Biochemist: The target is a DUF2188 domain-containing protein from Brevundimonas.

Target sequence: MEKITVAVLRTQGGWRVMKDDRQIGEYDFRVDAEDAGLKLTRHNHLSGRDVELLVQTDGSHDVTPLRGWETVH

Starting nanobody, numbered sequentially along the chain: QLQLVESGGGLVQAGGSMRLSCAASGTIIDYFVGWHRQAPGKQRELVAKIIRDYTSYDDSVKGRFTISRDNTKNTVYLQMNSLKVEDTAVYYCAAVDLNDPDGNYWGQGTQVTVSS

Co-folded model of the target and the binder:
Amino acid sequence: MEKITVAVLRTQGGWRVMKDDRQIGEYDFRVDAEDAGLKLTRHNHLSGRDVELLVQTDGSHDVTPLRGWETVH
Amino acid sequence: QLQLVESGGGLVQAGGSMRLSCAASGTIIDYFVGWHRQAPGKQRELVAKIIRDYTSYDDSVKGRFTISRDNTKNTVYLQMNSLKVEDTAVYYCAAVDLNDPDGNYWGQGTQVTVSS
Repeated sequence: MEKITVAVLRTQGGWRVMKDDRQIGEYDFRVDAEDAGLKLTRHNHLSGRDVELLVQTDGSHDVTPLRGWETVH
Repeated sequence: QLQLVESGGGLVQAGGSMRLSCAASGTIIDYFVGWHRQAPGKQRELVAKIIRDYTSYDDSVKGRFTISRDNTKNTVYLQMNSLKVEDTAVYYCAAVDLNDPDGNYWGQGTQVTVSS
């Protein structure tokens, strides 16, 4: 079973949340996209899936794993 | 319209190595790119993916397969080491534009056959 990648990505008009190759939503503000990404990641984790959350920082075109997402309540 | 062409497949003995190439007709740095495989009678499965500088693998190939991208050649590679008979499949590359995720592009596939 492949690992699920949830990615929070910067766009021209805001932010996008992707689940692998599928768009989940678009958001005006980073905090809203990150919140949606965290919820999706935790949902899949609690469903028994191997999942990773990546975030793109404002001043970067790179992505980085978000550490500790599994401990958020 | 992005076009993808896989190459590098063939016959290899178990324990051997092989590198697949996915040549794109344009810049792919802002694409989700994945390698999928389909063995006879089985469902197609994603085995490796690359998003910007992040890579991830299915557990069945982790430690044996490596996905990489050469942006100057618009090419994504799959290095396959320690090949097993169960790795026998048609391998496909697929890409989704992260700036326009309605676009979903597939290559025609390349056969990998691992013999014991």

All structures and binding outcomes here are computed, not measured.

What does R52D do to the binder?

Structural biologist: Predicted affinity is much lower. In CDR2, Arg52 lies against the target's His61 and Val63 and hydrogen-bonds to the His61 backbone. With aspartate, no reliable complex is predicted. It probably lacks the reach, and its charge may suit the nearby target Asp62 poorly.

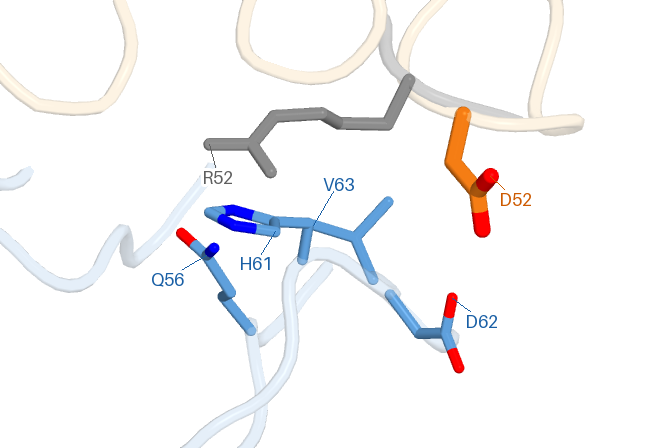
R52D near target Gln56, His61, Asp62 and Val63, with the old side chain gray, the new one orange and target residues blue. The close-ups each come from a single predicted structure, whose polar contacts are dashed; only those that persist from model to model count as bonds in the text.

Biochemist: What about Y54V, in the same loop?

Structural biologist: It is expected to reduce affinity sharply. Tyr54 covers Thr5, Glu52 and Leu54 on the target's strands, a patch that valine is probably too small to span. The variant has no dependable binding position.

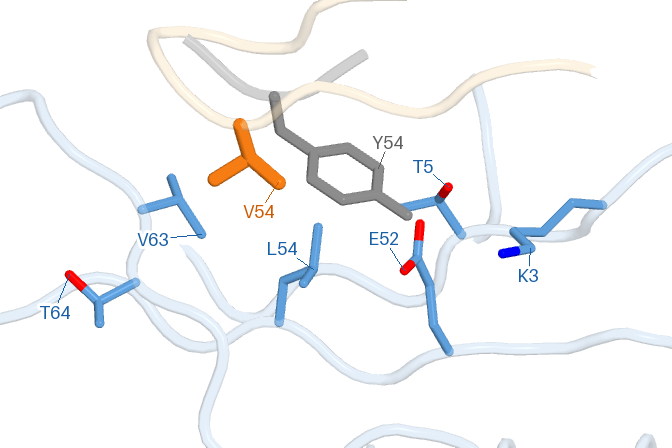
Y54V beside target Thr5, Glu52 and Leu54.

Biochemist: And I51T/D100R?

Structural biologist: The pair is expected to hurt badly. Binder Ile51 rests on target Thr5, while Asp100 in CDR3 only grazes target Arg16. The mutant cannot be placed with confidence, and this design does not separate the two effects.

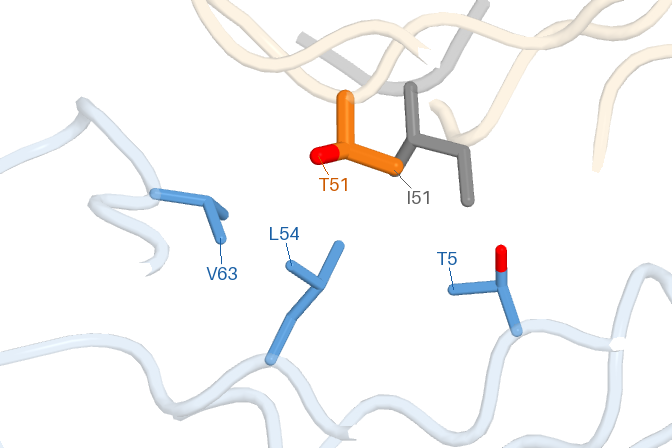
I51T with target Thr5, Leu54 and Val63.

Biochemist: How does I51Y fare?

Structural biologist: Its predicted affinity is far lower than the start's. Isoleucine fits against target Thr5, whereas tyrosine leaves the docking uncertain. The ring may be too bulky for that space.

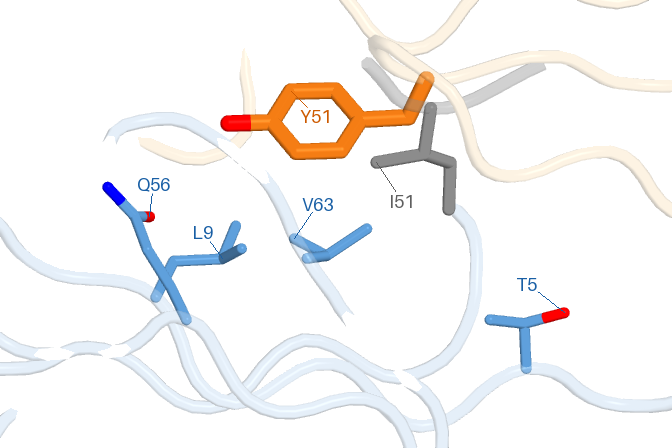
I51Y laid onto the earlier pose, near target Thr5, Leu9, Gln56 and Val63.

Biochemist: What happens with S56H?

Structural biologist: A large drop in affinity is predicted. Ser56 in CDR2 just brushes the target's Lys3 and Thr5, yet histidine yields no convincing complex. Such faint contacts do not explain the loss, though there may be room only for something small.

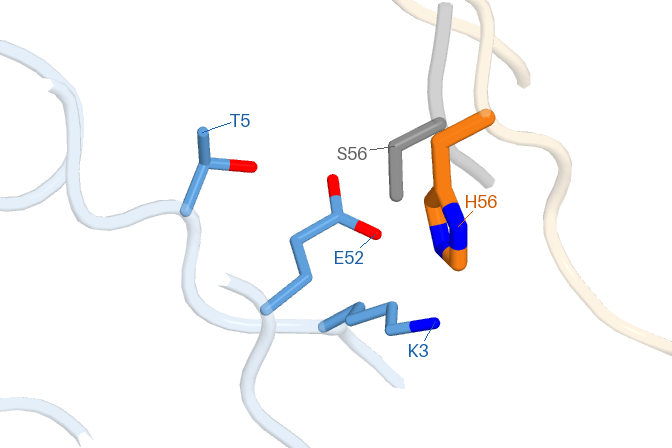
S56H beside target Lys3, Thr5 and Glu52.

Biochemist: And V96T, in CDR3?

Structural biologist: This is expected to enhance affinity greatly, making it the best design so far. Both side chains sit against target Asp21, but threonine offers a hydroxyl in a similar shape, plausibly a better neighbor for a carboxylate. Elsewhere, binder Asp30, Arg52 and Ser56 gain hydrogen bonds to target His61, Gln56 and Glu2, respectively, while binder Ile51 loses its packing against target Thr5.

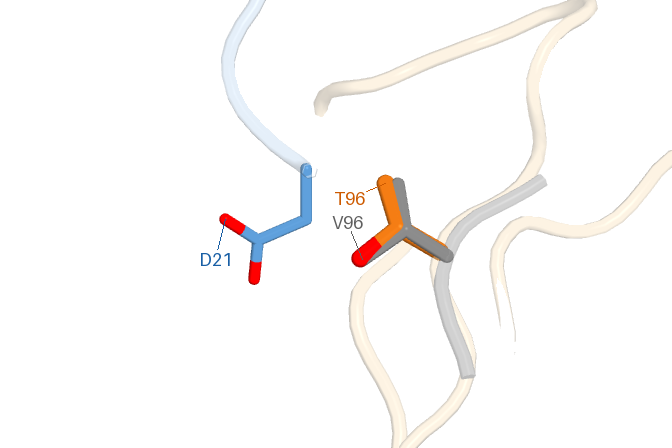
V96T next to target Asp21.

Biochemist: With Thr96 in place, what does R52K/D58Y do?

Structural biologist: Predicted affinity is lower. Lys52 still touches target Val63 but loses arginine's hydrogen bonds to Gln56 and the His61 backbone. Tyr58 lies against target Met1 and Glu2 without aspartate's hydrogen bonds to their backbone. Binder Ile29 and Asp30 also let go of target His61. Lost hydrogen bonding is a likely cause, though either mutation could be responsible.

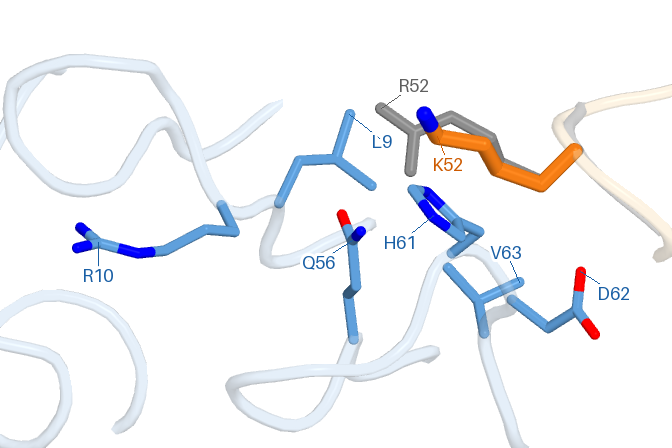
R52K with target Gln56, His61, Asp62 and Val63.

Biochemist: How about K49H?

Structural biologist: It is expected to hurt severely. Binder Lys49 forms a salt bridge with target Asp20, hydrogen-bonds to Thr5 and the Lys3 backbone, and leans on Glu2. Histidine, shorter and mostly uncharged, probably cannot hold that network together, and no trustworthy pose emerges.

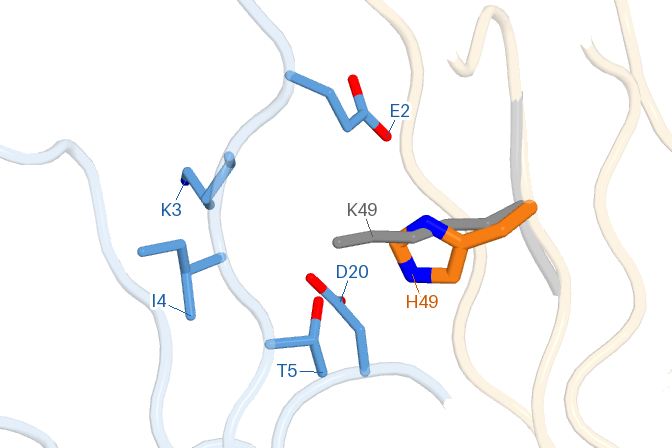
K49H laid onto the earlier pose, among target Glu2, Lys3, Thr5 and Asp20.

Biochemist: What does I29S do in CDR1?

Structural biologist: Predicted affinity is higher, so it is carried forward with V96T. Ile29 rests on target His61, whereas serine makes no lasting target contact. Binder Arg52, however, gains a hydrogen bond to that histidine. Removing the hydrophobic bulk may let the two polar side chains meet.

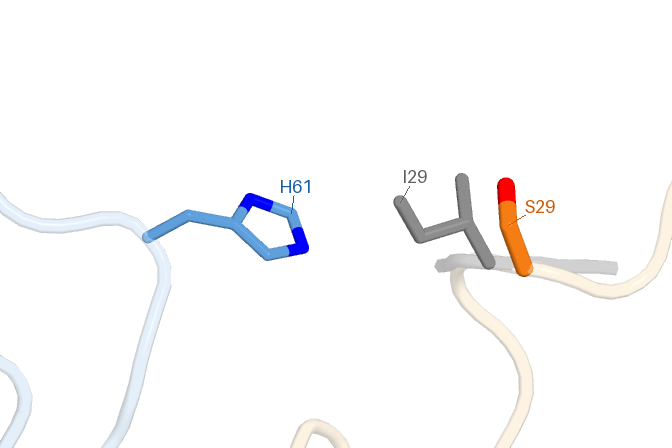
I29S near target His61.

Biochemist: And L98M?

Structural biologist: That is expected to reduce affinity substantially. Like leucine, methionine at this CDR3 position nestles against target Leu9 and Met18 and keeps a backbone hydrogen bond to Arg16. Binder Thr96 gains a hydrogen bond to target Asp21, but binder Lys49 loses a salt bridge to target Glu2, and Arg52 loses its new bond to target His61. The local contacts do not explain so large a loss; perhaps branched leucine fits more snugly.

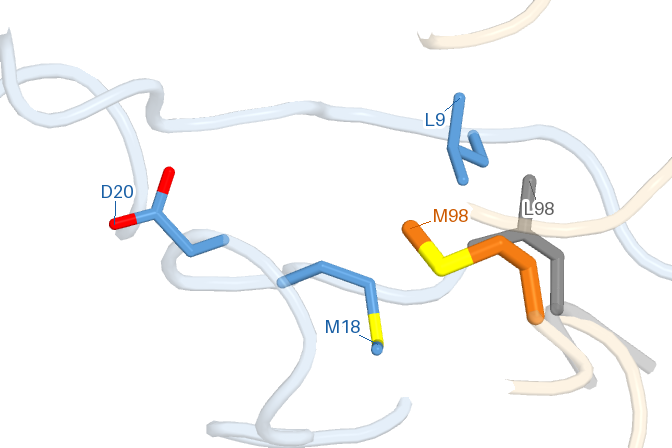
L98M with target Leu9, Met18 and Asp20.

Biochemist: What is the outcome for K49Y?

Structural biologist: Much lower predicted affinity. In the best design so far, Lys49 pairs with both Glu2 and Asp20 of the target, besides making its hydrogen bonds. The tyrosine variant's placement is uncertain, and as with histidine, the missing positive charge is a likely reason.

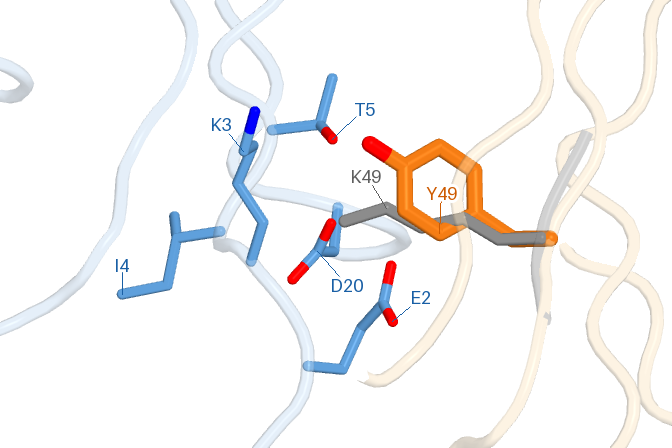
K49Y laid onto the earlier pose, near target Glu2, Lys3, Thr5 and Asp20.

Biochemist: How does F32N compare?

Structural biologist: It is expected to hurt a great deal. Phe32 in CDR1 lies across the target's Asp20 and Asp21, and with asparagine the prediction finds no reliable arrangement. Although that loop is acidic, a broad ring seems to complement it better than a small polar group.

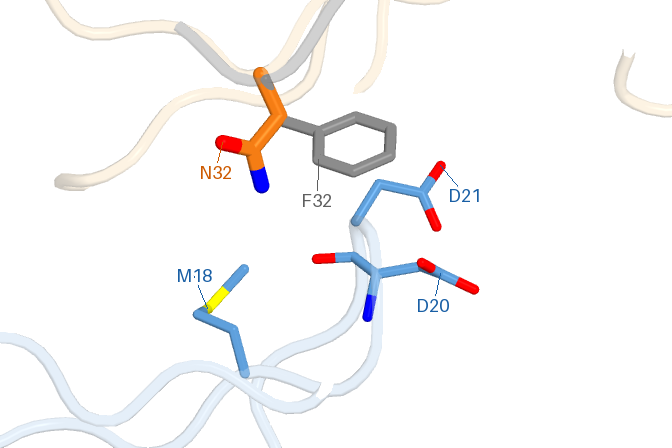
F32N laid onto the earlier pose, beside target Met18, Asp20 and Asp21.

Biochemist: What about S56K/L98W?

Structural biologist: Predicted affinity is far lower. By now binder Ser56 hydrogen-bonds to target Glu2, while Leu98 fits against target Leu9 and Met18. The double mutant has no credible docking. Both replacements are larger and could crowd the interface, but neither can be singled out.

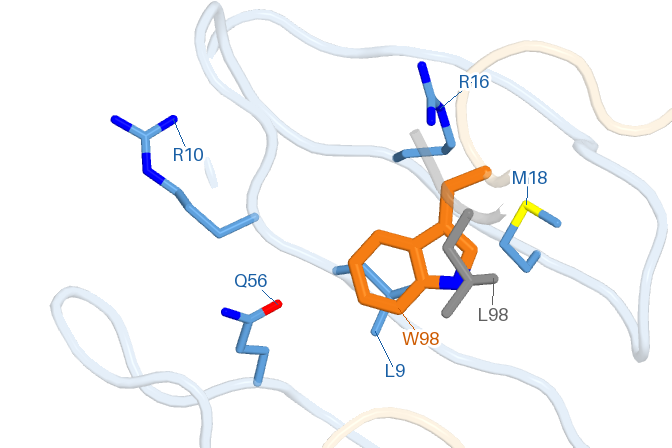
L98W with target Leu9, Arg16 and Met18.

Biochemist: And Y57M/N104R?

Structural biologist: Together they are expected to enhance affinity, and both are kept. In CDR3, Asn104 hardly reaches target Asp21, whereas Arg104 forms a salt bridge with it, and binder Thr96 gains a hydrogen bond to it too. Binder Tyr57 has a backbone hydrogen bond to target Glu2, which Met57 merely skims. The salt bridge is a plausible source of the gain, but no design isolates it.

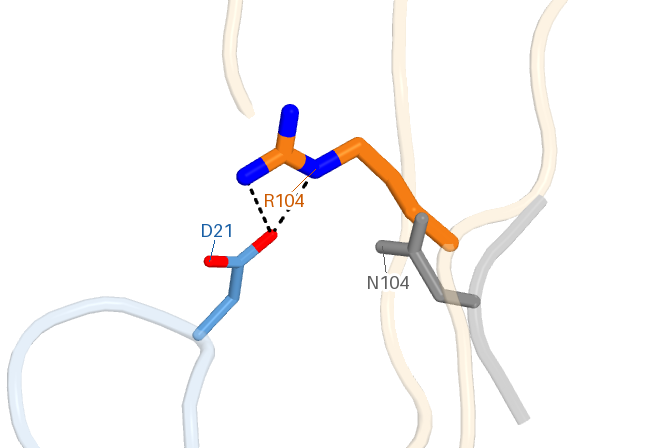
N104R next to target Asp21.

Biochemist: What does D53N do on that background?

Structural biologist: It is expected to help, giving a new best design so far. Binder Asp53 holds a negative charge close to target Asp62. Asparagine keeps both the packing there and a hydrogen bond to the target's Val63 backbone, so the benefit probably comes from relieving repulsion while preserving shape.

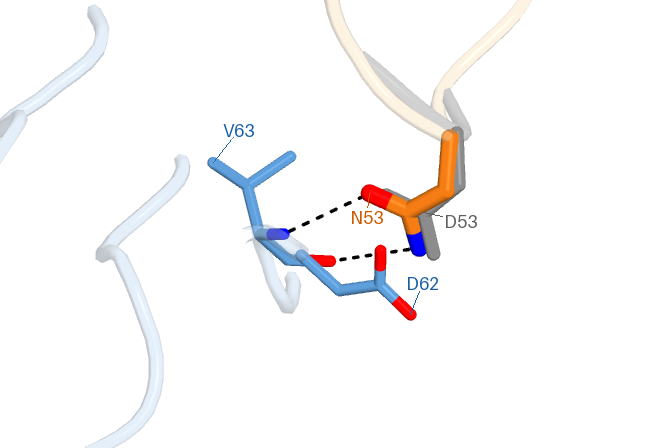
D53N beside target Asp62 and Val63.

Biochemist: How about F32R?

Structural biologist: Predicted affinity is much lower. Arginine still lies against target Asp20 and Asp21 and adds a salt bridge to Asp20. Binder Lys49 and Ile51 pick up packing on target Thr5, but Thr96 loses its hydrogen bond to target Asp21. Taken with F32N, this suggests that the flat ring matters more here than polarity or complementary charge.

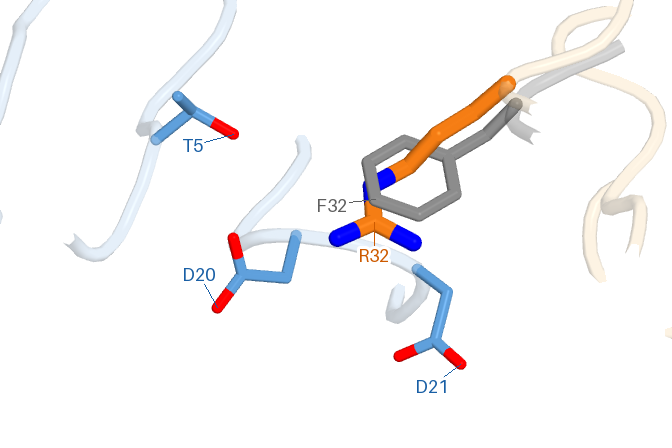
F32R with target Thr5, Asp20 and Asp21.

Biochemist: And K49Y in the best design so far?

Structural biologist: Here too it is expected to reduce affinity greatly. This time a pose is available: Tyr49 touches and hydrogen-bonds to target Thr5, but lacks lysine's salt bridges to Glu2 and Asp20 and its bond to the Lys3 backbone. Binder Leu46, Arg52 and Tyr54 also lose packing on target Glu2, Val63 and Thr5, respectively. Lysine appears to anchor the wider interface.

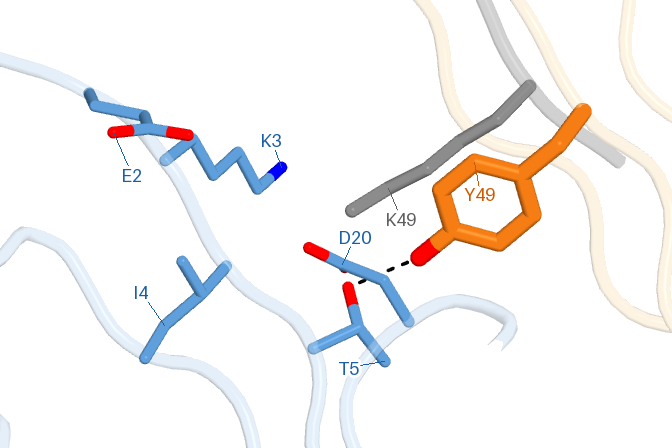
K49Y among target Glu2, Lys3, Thr5 and Asp20.

Biochemist: Which design is best overall?

Structural biologist: The one carrying I29S/D53N/Y57M/V96T/N104R. Its predicted affinity is much higher than the start's, and its interface is modelled with confidence.

Final sequence: QLQLVESGGGLVQAGGSMRLSCAASGTISDYFVGWHRQAPGKQRELVAKIIRNYTSMDDSVKGRFTISRDNTKNTVYLQMNSLKVEDTAVYYCAATDLNDPDGRYWGQGTQVTVSS

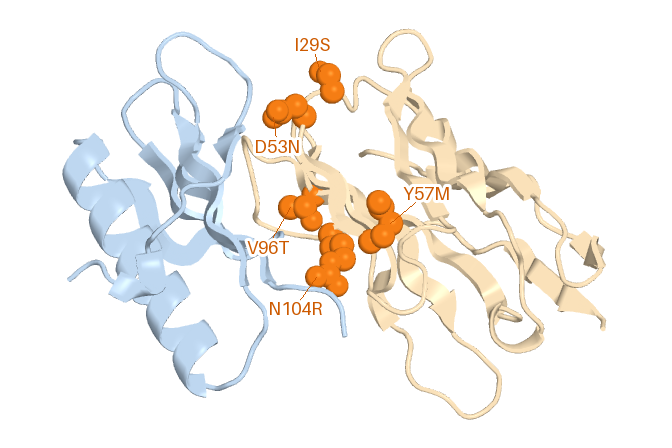
The final complex, with the target pale blue, the binder pale orange and side chains that differ from the start as orange spheres.

Biochemist: So what does this target want from a binder?

Structural biologist: The predictions favor a CDR2 with Lys49 bridging target Glu2 and Asp20, Arg52 hydrogen-bonding to target Gln56 and His61, and the ring of Tyr54 over target Thr5, Glu52 and Leu54. Around target Asp21, they favor aromatic Phe32, small polar Thr96 and probably positive Arg104, which only appears together with Met57. Binder Leu98 suits the target's hydrophobic Leu9 and Met18. They also prefer neutral Asn53 beside target Asp62, and small serines at binder positions 29 and 56.

They disfavor extra bulk at binder positions 51 and 56, a shrunken side chain at 54, and replacing Lys49 or Arg52. Even a similar hydrophobe at 98, or a salt bridge gained at the cost of the ring at 32, is expected to hurt.